Q: The target is a DUF982 domain-containing protein from Brucellaceae.

Target sequence: MPFFSEASRIYNPIEVNFMRSCFSHAATILEESDQDYSAADLASCTIMLYHSGLRDHAYLSELSARLAHQRFERRHEIEQCPAANSNGPKQTARAQPVEYDPLA

Starting minibinder: SNISEEQQKLLKEIFDLLVELGDKNPDAIDYVIEFLNAVRKNGPDSYEEMKKGKKEDAVKILKLAVKYLKAMKKDSPKEKKEVIKEAKKLLN

Predicted complex (target, then binder):
């Protein structure tokens, strides 16, 4: 899996397998709770947390899941409404309708 | 004491602050990811470099992340700006 090949340059196989196990546990947490995530983001979060010094399997798994899901939500919130974070635009559009109304 | 123990303490503090910041500061997660990625990028690139141990940079970066989240919690633009200035000096 290419997501952990970078970690393999730094950490030995036991350490890499530990991170893979945390990744798998985190994926299970997310899937059982119906929380969306990107596998690439989850692996990246697991590696970043391990680099940052986290070594507890349960905690690393839990934080990786939380971080990856929150990142997924942030990116999809931005992608859906890049111009204005559209939940605000209804209020903004009412407050400043002329400049956002294209000649209607 | 082991650098790893201090790193774990800082990470626990970061995630506690994320919970406290909650919905009122939705961009906090983006900054945490930036700081964690900085730890990764300023760490070793190989096994040999990892054995040399540049763990001090990780602690410094994690401490900046805590300071930034505390500044967000205080709603203090001045403190947030000071942390970013310090982070730029450390990382570049």
């Amino acid at each position: 899996m290419p997501f952990f090949s970078e970690a393999s340059r730094i950490y030995n196989p036991i350490e890499v397998n530990f991170m893979r196990s945390c990744f798998s546990h985190a994926a299970t947490i997310l899937e059982e709770s119906d929380q969306d995530y990107s596998a690439a983001d989850l692996a990246s979060c697991t590696i970043m947390l391990y680099h940052s010094g986290l070594r507890d399997h349960a905690y690393l798994s839990e934080l990786s899941a939380r971080l990856a899901h929150q990142r997924f939500e942030r990116r999809h919130e931005i992608e859906q409404c890049p111009a204005a974070n559209s939940n605000g635009p209804k209020q903004t559009a009412r407050a400043q309708p002329v400049e956002y109304d294209p000649l209607a | 004491s082991n650098i790893s123990e201090e790193q774990q303490k800082l990470l626990k503090e970061i995630f506690d602050l994320l919970v406290e910041l909650g919905d009122k500061n939705p961009d906090a997660i983006d900054y945490v990811i930036e700081f964690l990625n900085a730890v990764r990028k300023n760490g070793p690139d190989s096994y040999e470099e990892m054995k040399k141990g540049k763990k001090e940079d990780a602690v410094k970066i994690l401490k900046l992340a805590v300071k930034y989240l505390k500044a967000m919690k205080k709603d203090s633009p001045k403190e947030k700006k000071e942390v970013i200035k310090e982070a730029k000096k450390l990382l570049n």

A: Every structure and binding change here is a computational prediction, unconfirmed by measurement.

Q: Suppose p.Arg40Phe is introduced into the binder in the first round. What happens to its binding?

A: It probably weakens sharply. The binder's Arg40, on helix 2, forms a salt bridge with target Glu6 and lies against Met48 and His51. Phenylalanine replaces that flexible, charged side chain with a rigid, nonpolar ring. The variant has no reliable bound pose, so its contacts cannot show which difference matters. The starting design remains the current lead.

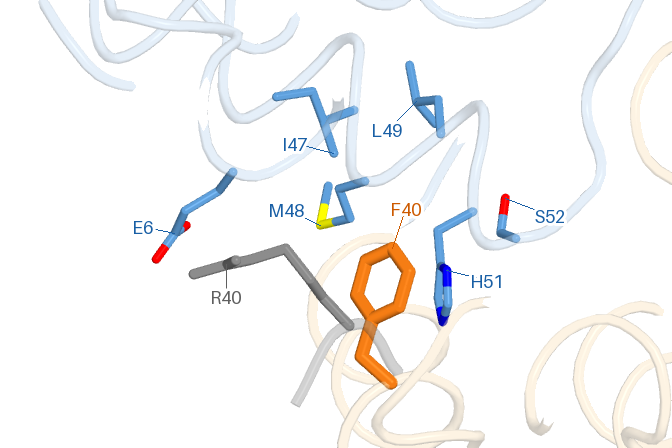
The p.Arg40Phe swap, with the old side chain gray, the new one orange and target residues, including Glu6, Met48 and His51, blue. Throughout, dashed lines are the polar contacts of just the one model drawn; the text follows the consensus of the predictions, so the two can differ.

Q: Does p.Pro44Leu make the binder bind the target better?

A: No, it is predicted to bind far worse. Pro44 sits in a binder loop and only grazes target Ile10, yet with leucine the binder's placement becomes uncertain. Proline restricts the backbone, so its value may lie in shaping the loop.

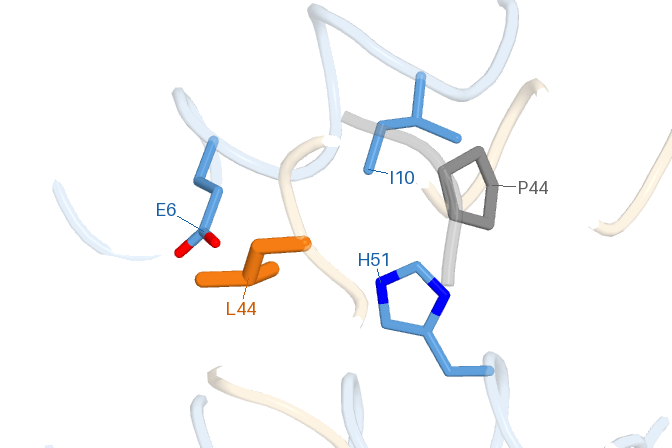
The p.Pro44Leu variant laid onto the earlier pose, with target Glu6, Ile10 and His51.

Q: How would you categorise p.Val39His: affinity-enhancing, affinity-reducing or affinity-neutral?

A: Strongly affinity-reducing, by prediction. Val39 on the binder's helix 2 rests against target Ser52, while the histidine variant finds no convincing fit. A larger, polar ring may be hard to accommodate where a compact nonpolar side chain sits.

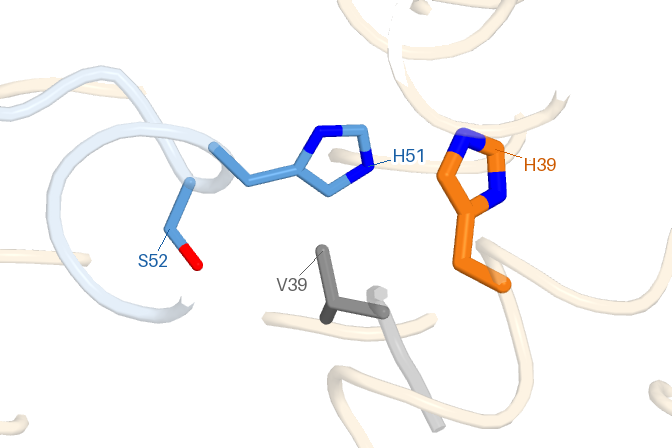
The p.Val39His swap beside target His51 and Ser52.

Q: If the binder carries p.Leu36Met, does its binding get stronger?

A: No, it is expected to weaken greatly. The binder's Leu36, also on helix 2, makes a hydrophobic contact with target Met48, and the variant yields no dependable complex. Methionine is similarly greasy but unbranched and more flexible, which suggests that shape matters here.

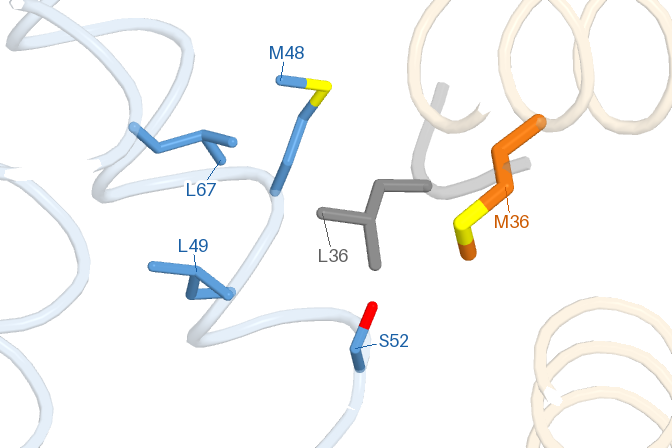
The p.Leu36Met variant laid onto the earlier pose, with target Met48, Leu49, Ser52 and Leu67.

Q: In which direction does p.Arg40Tyr shift affinity?

A: Upward; predicted affinity rises a great deal, and this becomes the current lead. The binder's Tyr40 gives up the salt bridge to target Glu6, keeps the contacts with Met48 and His51, and adds Ile47. Elsewhere, binder Gln8 gains hydrogen bonds to the backbone of target Arg55 and Asp56, and binder Asp16 gains one to target Tyr59. Binder Gln7 loses touch with target Gly53, as does binder Met50 with target Ile10.

A ring can cover this largely nonpolar patch, but phenylalanine fares badly in the same place. That points to tyrosine's hydroxyl, perhaps because it suits a partly exposed site, although no hydrogen bond from it to the target appears.

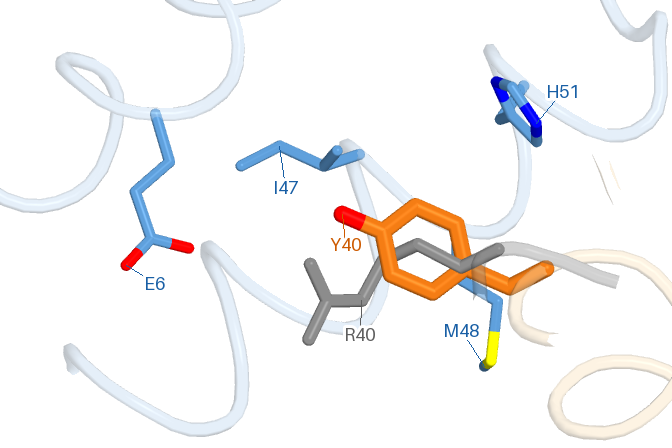
The p.Arg40Tyr swap with target Glu6, Ile47, Met48 and His51.

Q: Rank p.Leu36Met, now added alongside the binder's Tyr40, against the current lead. Which binds more strongly?

A: The current lead, by a wide predicted margin. The binder's Leu36 now nestles against both Met48 and Leu49 of the target, and methionine again leaves the pose unresolved. The same result in both backgrounds strengthens the inference that this patch suits leucine's branched shape.

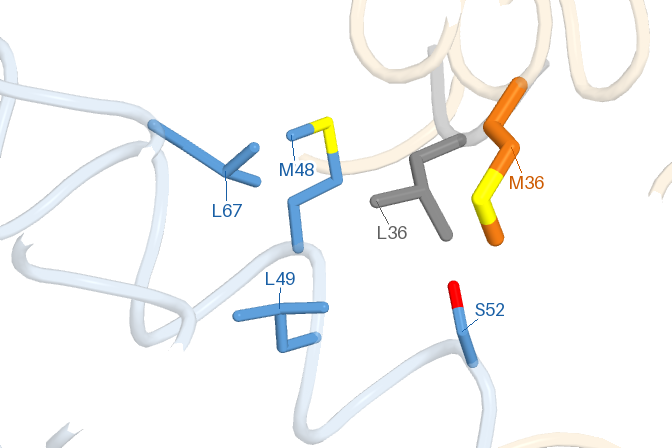
The p.Leu36Met variant overlaid on the earlier pose, near target Met48, Leu49, Ser52 and Leu67.

Q: Suppose the next round introduces p.Lys12Tyr. What happens?

A: Binding probably becomes much weaker. Lys12 on the binder's helix 1 lies along target Asp56 and Tyr59 and forms a salt bridge with that aspartate. The tyrosine variant cannot be placed with confidence. Losing the positive charge and adding a bulky ring could both contribute.

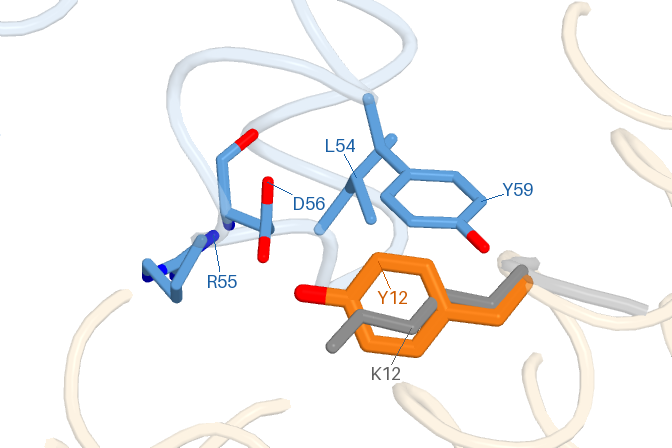
The p.Lys12Tyr variant laid onto the earlier pose, with target Leu54, Arg55, Asp56 and Tyr59.

Q: Does p.Pro44Lys make it bind better?

A: No, modelled binding is far worse. In the current lead, the binder's Pro44 just brushes target Ile10 and His51; with lysine, no clear binding arrangement emerges. A nonpolar and a charged replacement now fare alike, consistent with the loop relying on proline's rigidity.

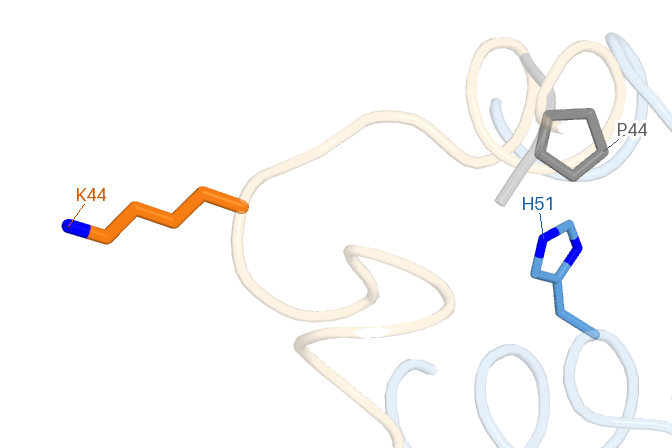
The p.Pro44Lys variant laid onto the earlier pose, beside target His51.

Q: Is p.Glu34Arg affinity-enhancing, affinity-reducing or affinity-neutral?

A: Affinity-enhancing in the prediction, so it joins p.Arg40Tyr in the current lead. Glu34 on the binder's helix 2 has no lasting contact with the target. Arg34 reaches Leu103 in the target's C-terminal tail, and the neighbouring binder Phe35 gains contact with that leucine too. Arginine's long side chain offers some nonpolar surface, and its charge may suit the acidic tail, though it shows no salt bridge there.

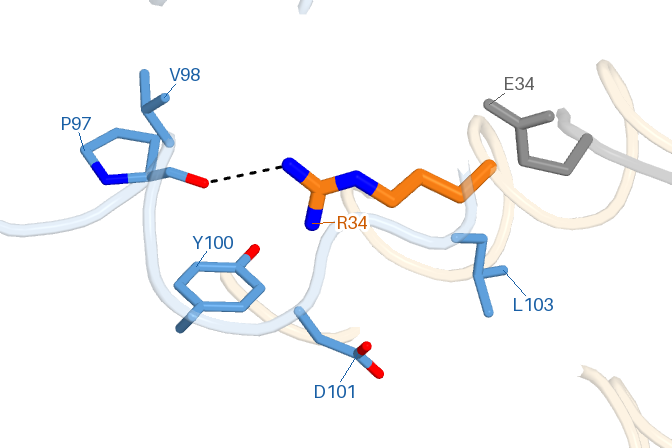
The p.Glu34Arg swap with target residues including Tyr100, Asp101 and Leu103.

Q: If the binder carries p.Phe15Leu, does binding get stronger?

A: No, it is predicted to weaken substantially. Phe15 on the binder's helix 1 spreads across target Tyr59, Glu62, Leu63 and Arg66. Leucine keeps the others but misses Arg66. The backbone hydrogen bond from binder Pro26 to target Gln70 also goes, while binder Tyr47 picks up target Ile10. The broad ring probably covers this face of the target helix better than the smaller leucine.

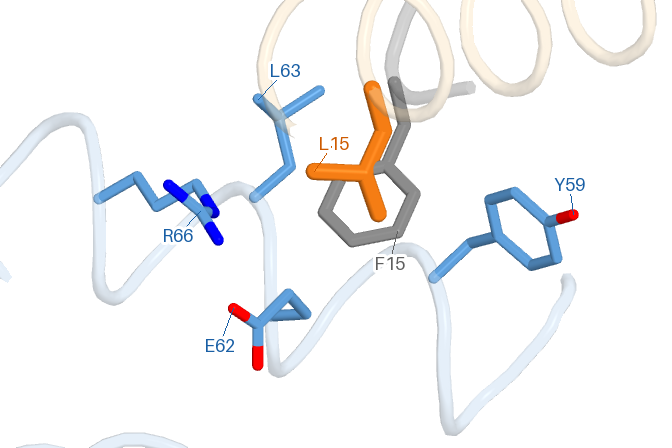
The p.Phe15Leu swap against target Tyr59, Glu62, Leu63 and Arg66.

Q: Which way does p.Lys80Met move affinity?

A: Downward; computed affinity drops steeply. Position 80, on the binder's helix 5, makes no persistent target contact with either side chain. Elsewhere, binder Gln8 loses its hydrogen bonds to the backbone of target Arg55 and Asp56, and binder Lys12 no longer lies snugly against Asp56, while binder Asn37 gains contact with target Met48. The looser hold on that target loop may matter, but the contacts do not explain how this swap produces it.

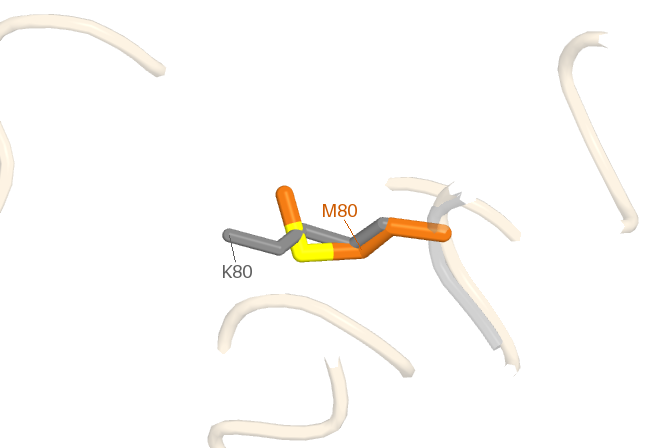
The p.Lys80Met swap, with the old binder laid onto the new pose and no target residue near enough to draw.

Q: Rank p.Arg34Trp against the current lead. Which binds more strongly?

A: The current lead is predicted to be much stronger. The binder's Arg34 leans on target Leu103, and although tryptophan could in principle contact a leucine, this variant has no trustworthy pose. Nonpolar bulk alone seems insufficient; arginine's flexibility or charge may be needed.

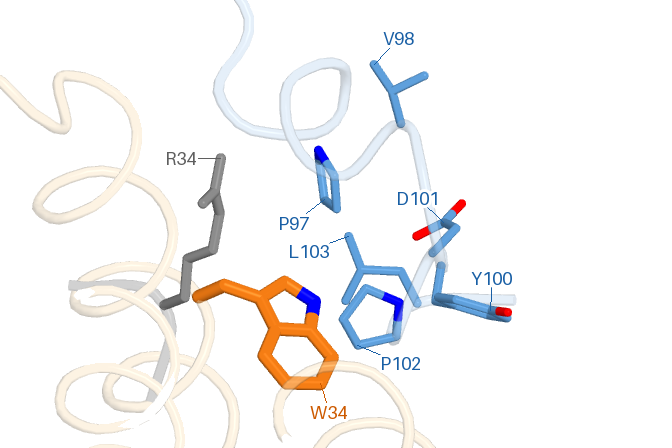
The p.Arg34Trp swap with target residues including Tyr100, Pro102 and Leu103.

Q: Suppose p.Arg34Asp goes in instead. What happens to binding?

A: It is expected to fall sharply. Where the binder's Arg34 meets target Leu103, aspartate leaves no well-defined complex. It is short, and its negative charge may be unwelcome near target Glu99 and Asp101. That reading also fits glutamate ranking below arginine, which stays.

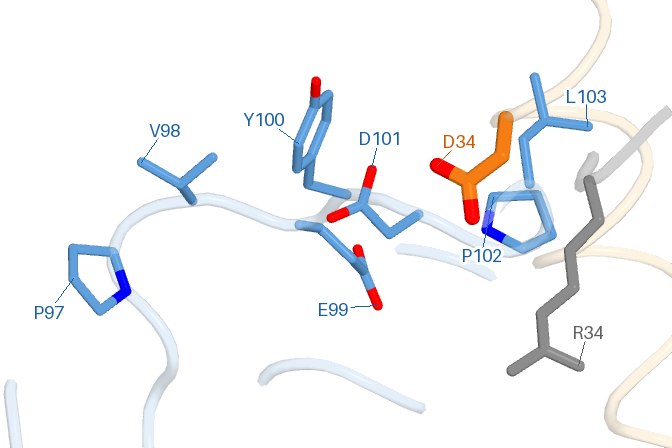
The p.Arg34Asp swap with target residues including Glu99, Asp101 and Leu103.

Q: How would you categorise the effect of p.Ile29Val on affinity?

A: Markedly affinity-reducing, as modelled. Ile29 on the binder's helix 2 sits against target Leu67 and Gln70. Valine keeps both and adds Arg66. However, binder Phe15 loses target Arg66, binder Asp16 stops resting on target Tyr59, and binder Asp30 loses its hydrogen bond to target Gln70. Isoleucine's extra carbon may maintain the spacing those contacts need.

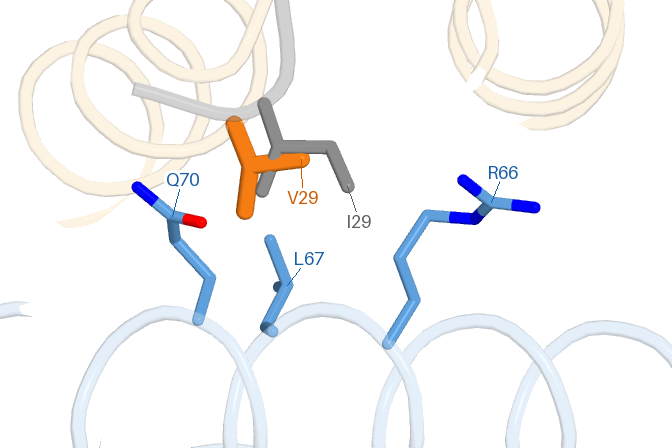
The p.Ile29Val swap beside target Arg66, Leu67 and Gln70.

Q: If the binder carries p.Asp45Tyr, does it bind more strongly?

A: No, predicted binding is far weaker. Asp45, in the binder loop beside Pro44, has only a glancing contact with target His51, and the tyrosine variant settles into no reliable position. So slight a contact does not explain the drop, though a bulky ring might disturb the loop.

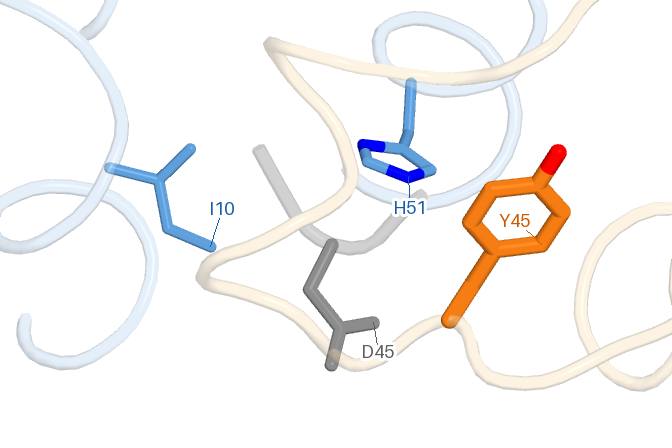
The p.Asp45Tyr variant laid onto the earlier pose, with target Ile10 and His51.

Q: Predict the direction in which p.Asp30Glu shifts affinity.

A: Downward; affinity is predicted to drop a long way. Asp30 on the binder's helix 2 hydrogen-bonds to target Gln70 and forms a salt bridge with Arg74. The longer glutamate pairs with target Arg71 instead, and the pose shifts. Binder Ile33 trades target Gln70 for Arg71, and binder Tyr40 and Pro44 gain contact with target Ile47 and His51 respectively, but binder Asp16 loses its hold on target Tyr59. With the charge unchanged, the extra reach seems to pull the interface out of register.

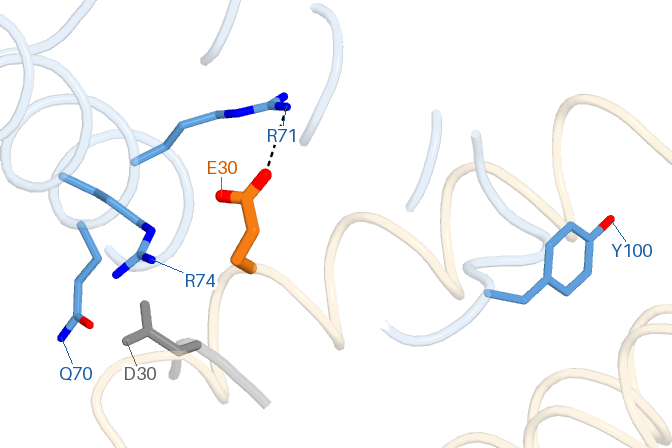
The p.Asp30Glu swap with target Gln70, Arg71, Arg74 and Tyr100.

Q: Which design comes out best overall?

A: The one carrying p.Glu34Arg + p.Arg40Tyr, which is predicted to bind far better than the start.

Its sequence: SNISEEQQKLLKEIFDLLVELGDKNPDAIDYVIRFLNAVYKNGPDSYEEMKKGKKEDAVKILKLAVKYLKAMKKDSPKEKKEVIKEAKKLLN

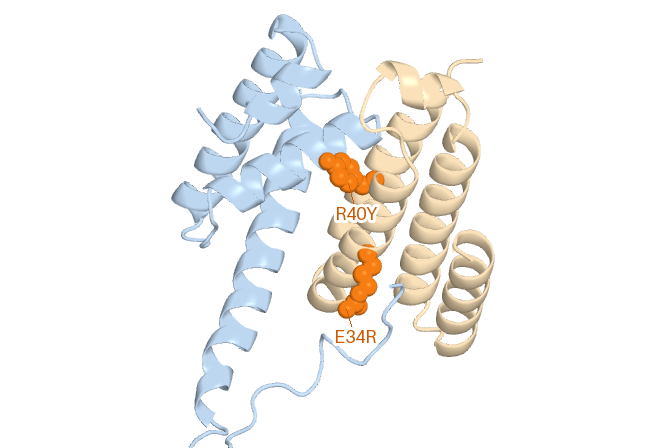
The whole final complex, with the target pale blue, the binder pale orange and the side chains from p.Glu34Arg + p.Arg40Tyr as orange spheres.

Q: What does this target want from a binder?

A: The predictions favor a closely fitted surface built mainly from binder helices 1 and 2. On helix 2, that means Tyr40 against target Met48 and His51, branched Leu36 against Met48 and Leu49, and compact Val39 against Ser52. Binder Ile29 suits target Leu67 and Gln70, and the binder's short, acidic Asp30 suits target Gln70 and Arg74.

On helix 1, they favor aromatic Phe15 across the target helix from Tyr59 to Arg66, and positive Lys12 beside target Asp56. Binder Gln7, Gln8 and Asp16 add hydrogen bonds and Leu11 adds nonpolar contact, though no swap tests them. Near the target's tail, a long, positive Arg34 is favored. It joins binder Phe35 and Ile84 around target Leu103, while binder Lys88 pairs with target Asp101.

The predictions argue against trimming binder positions 15 or 29, lengthening 30, or putting an acid or tryptophan at 34. They also disfavor tyrosine at 12 or 45, methionine at 36 or 80, histidine at 39 and phenylalanine at 40. In the binder's loop they favor keeping Pro44, whose backbone hydrogen-bonds to target His51 in the final model.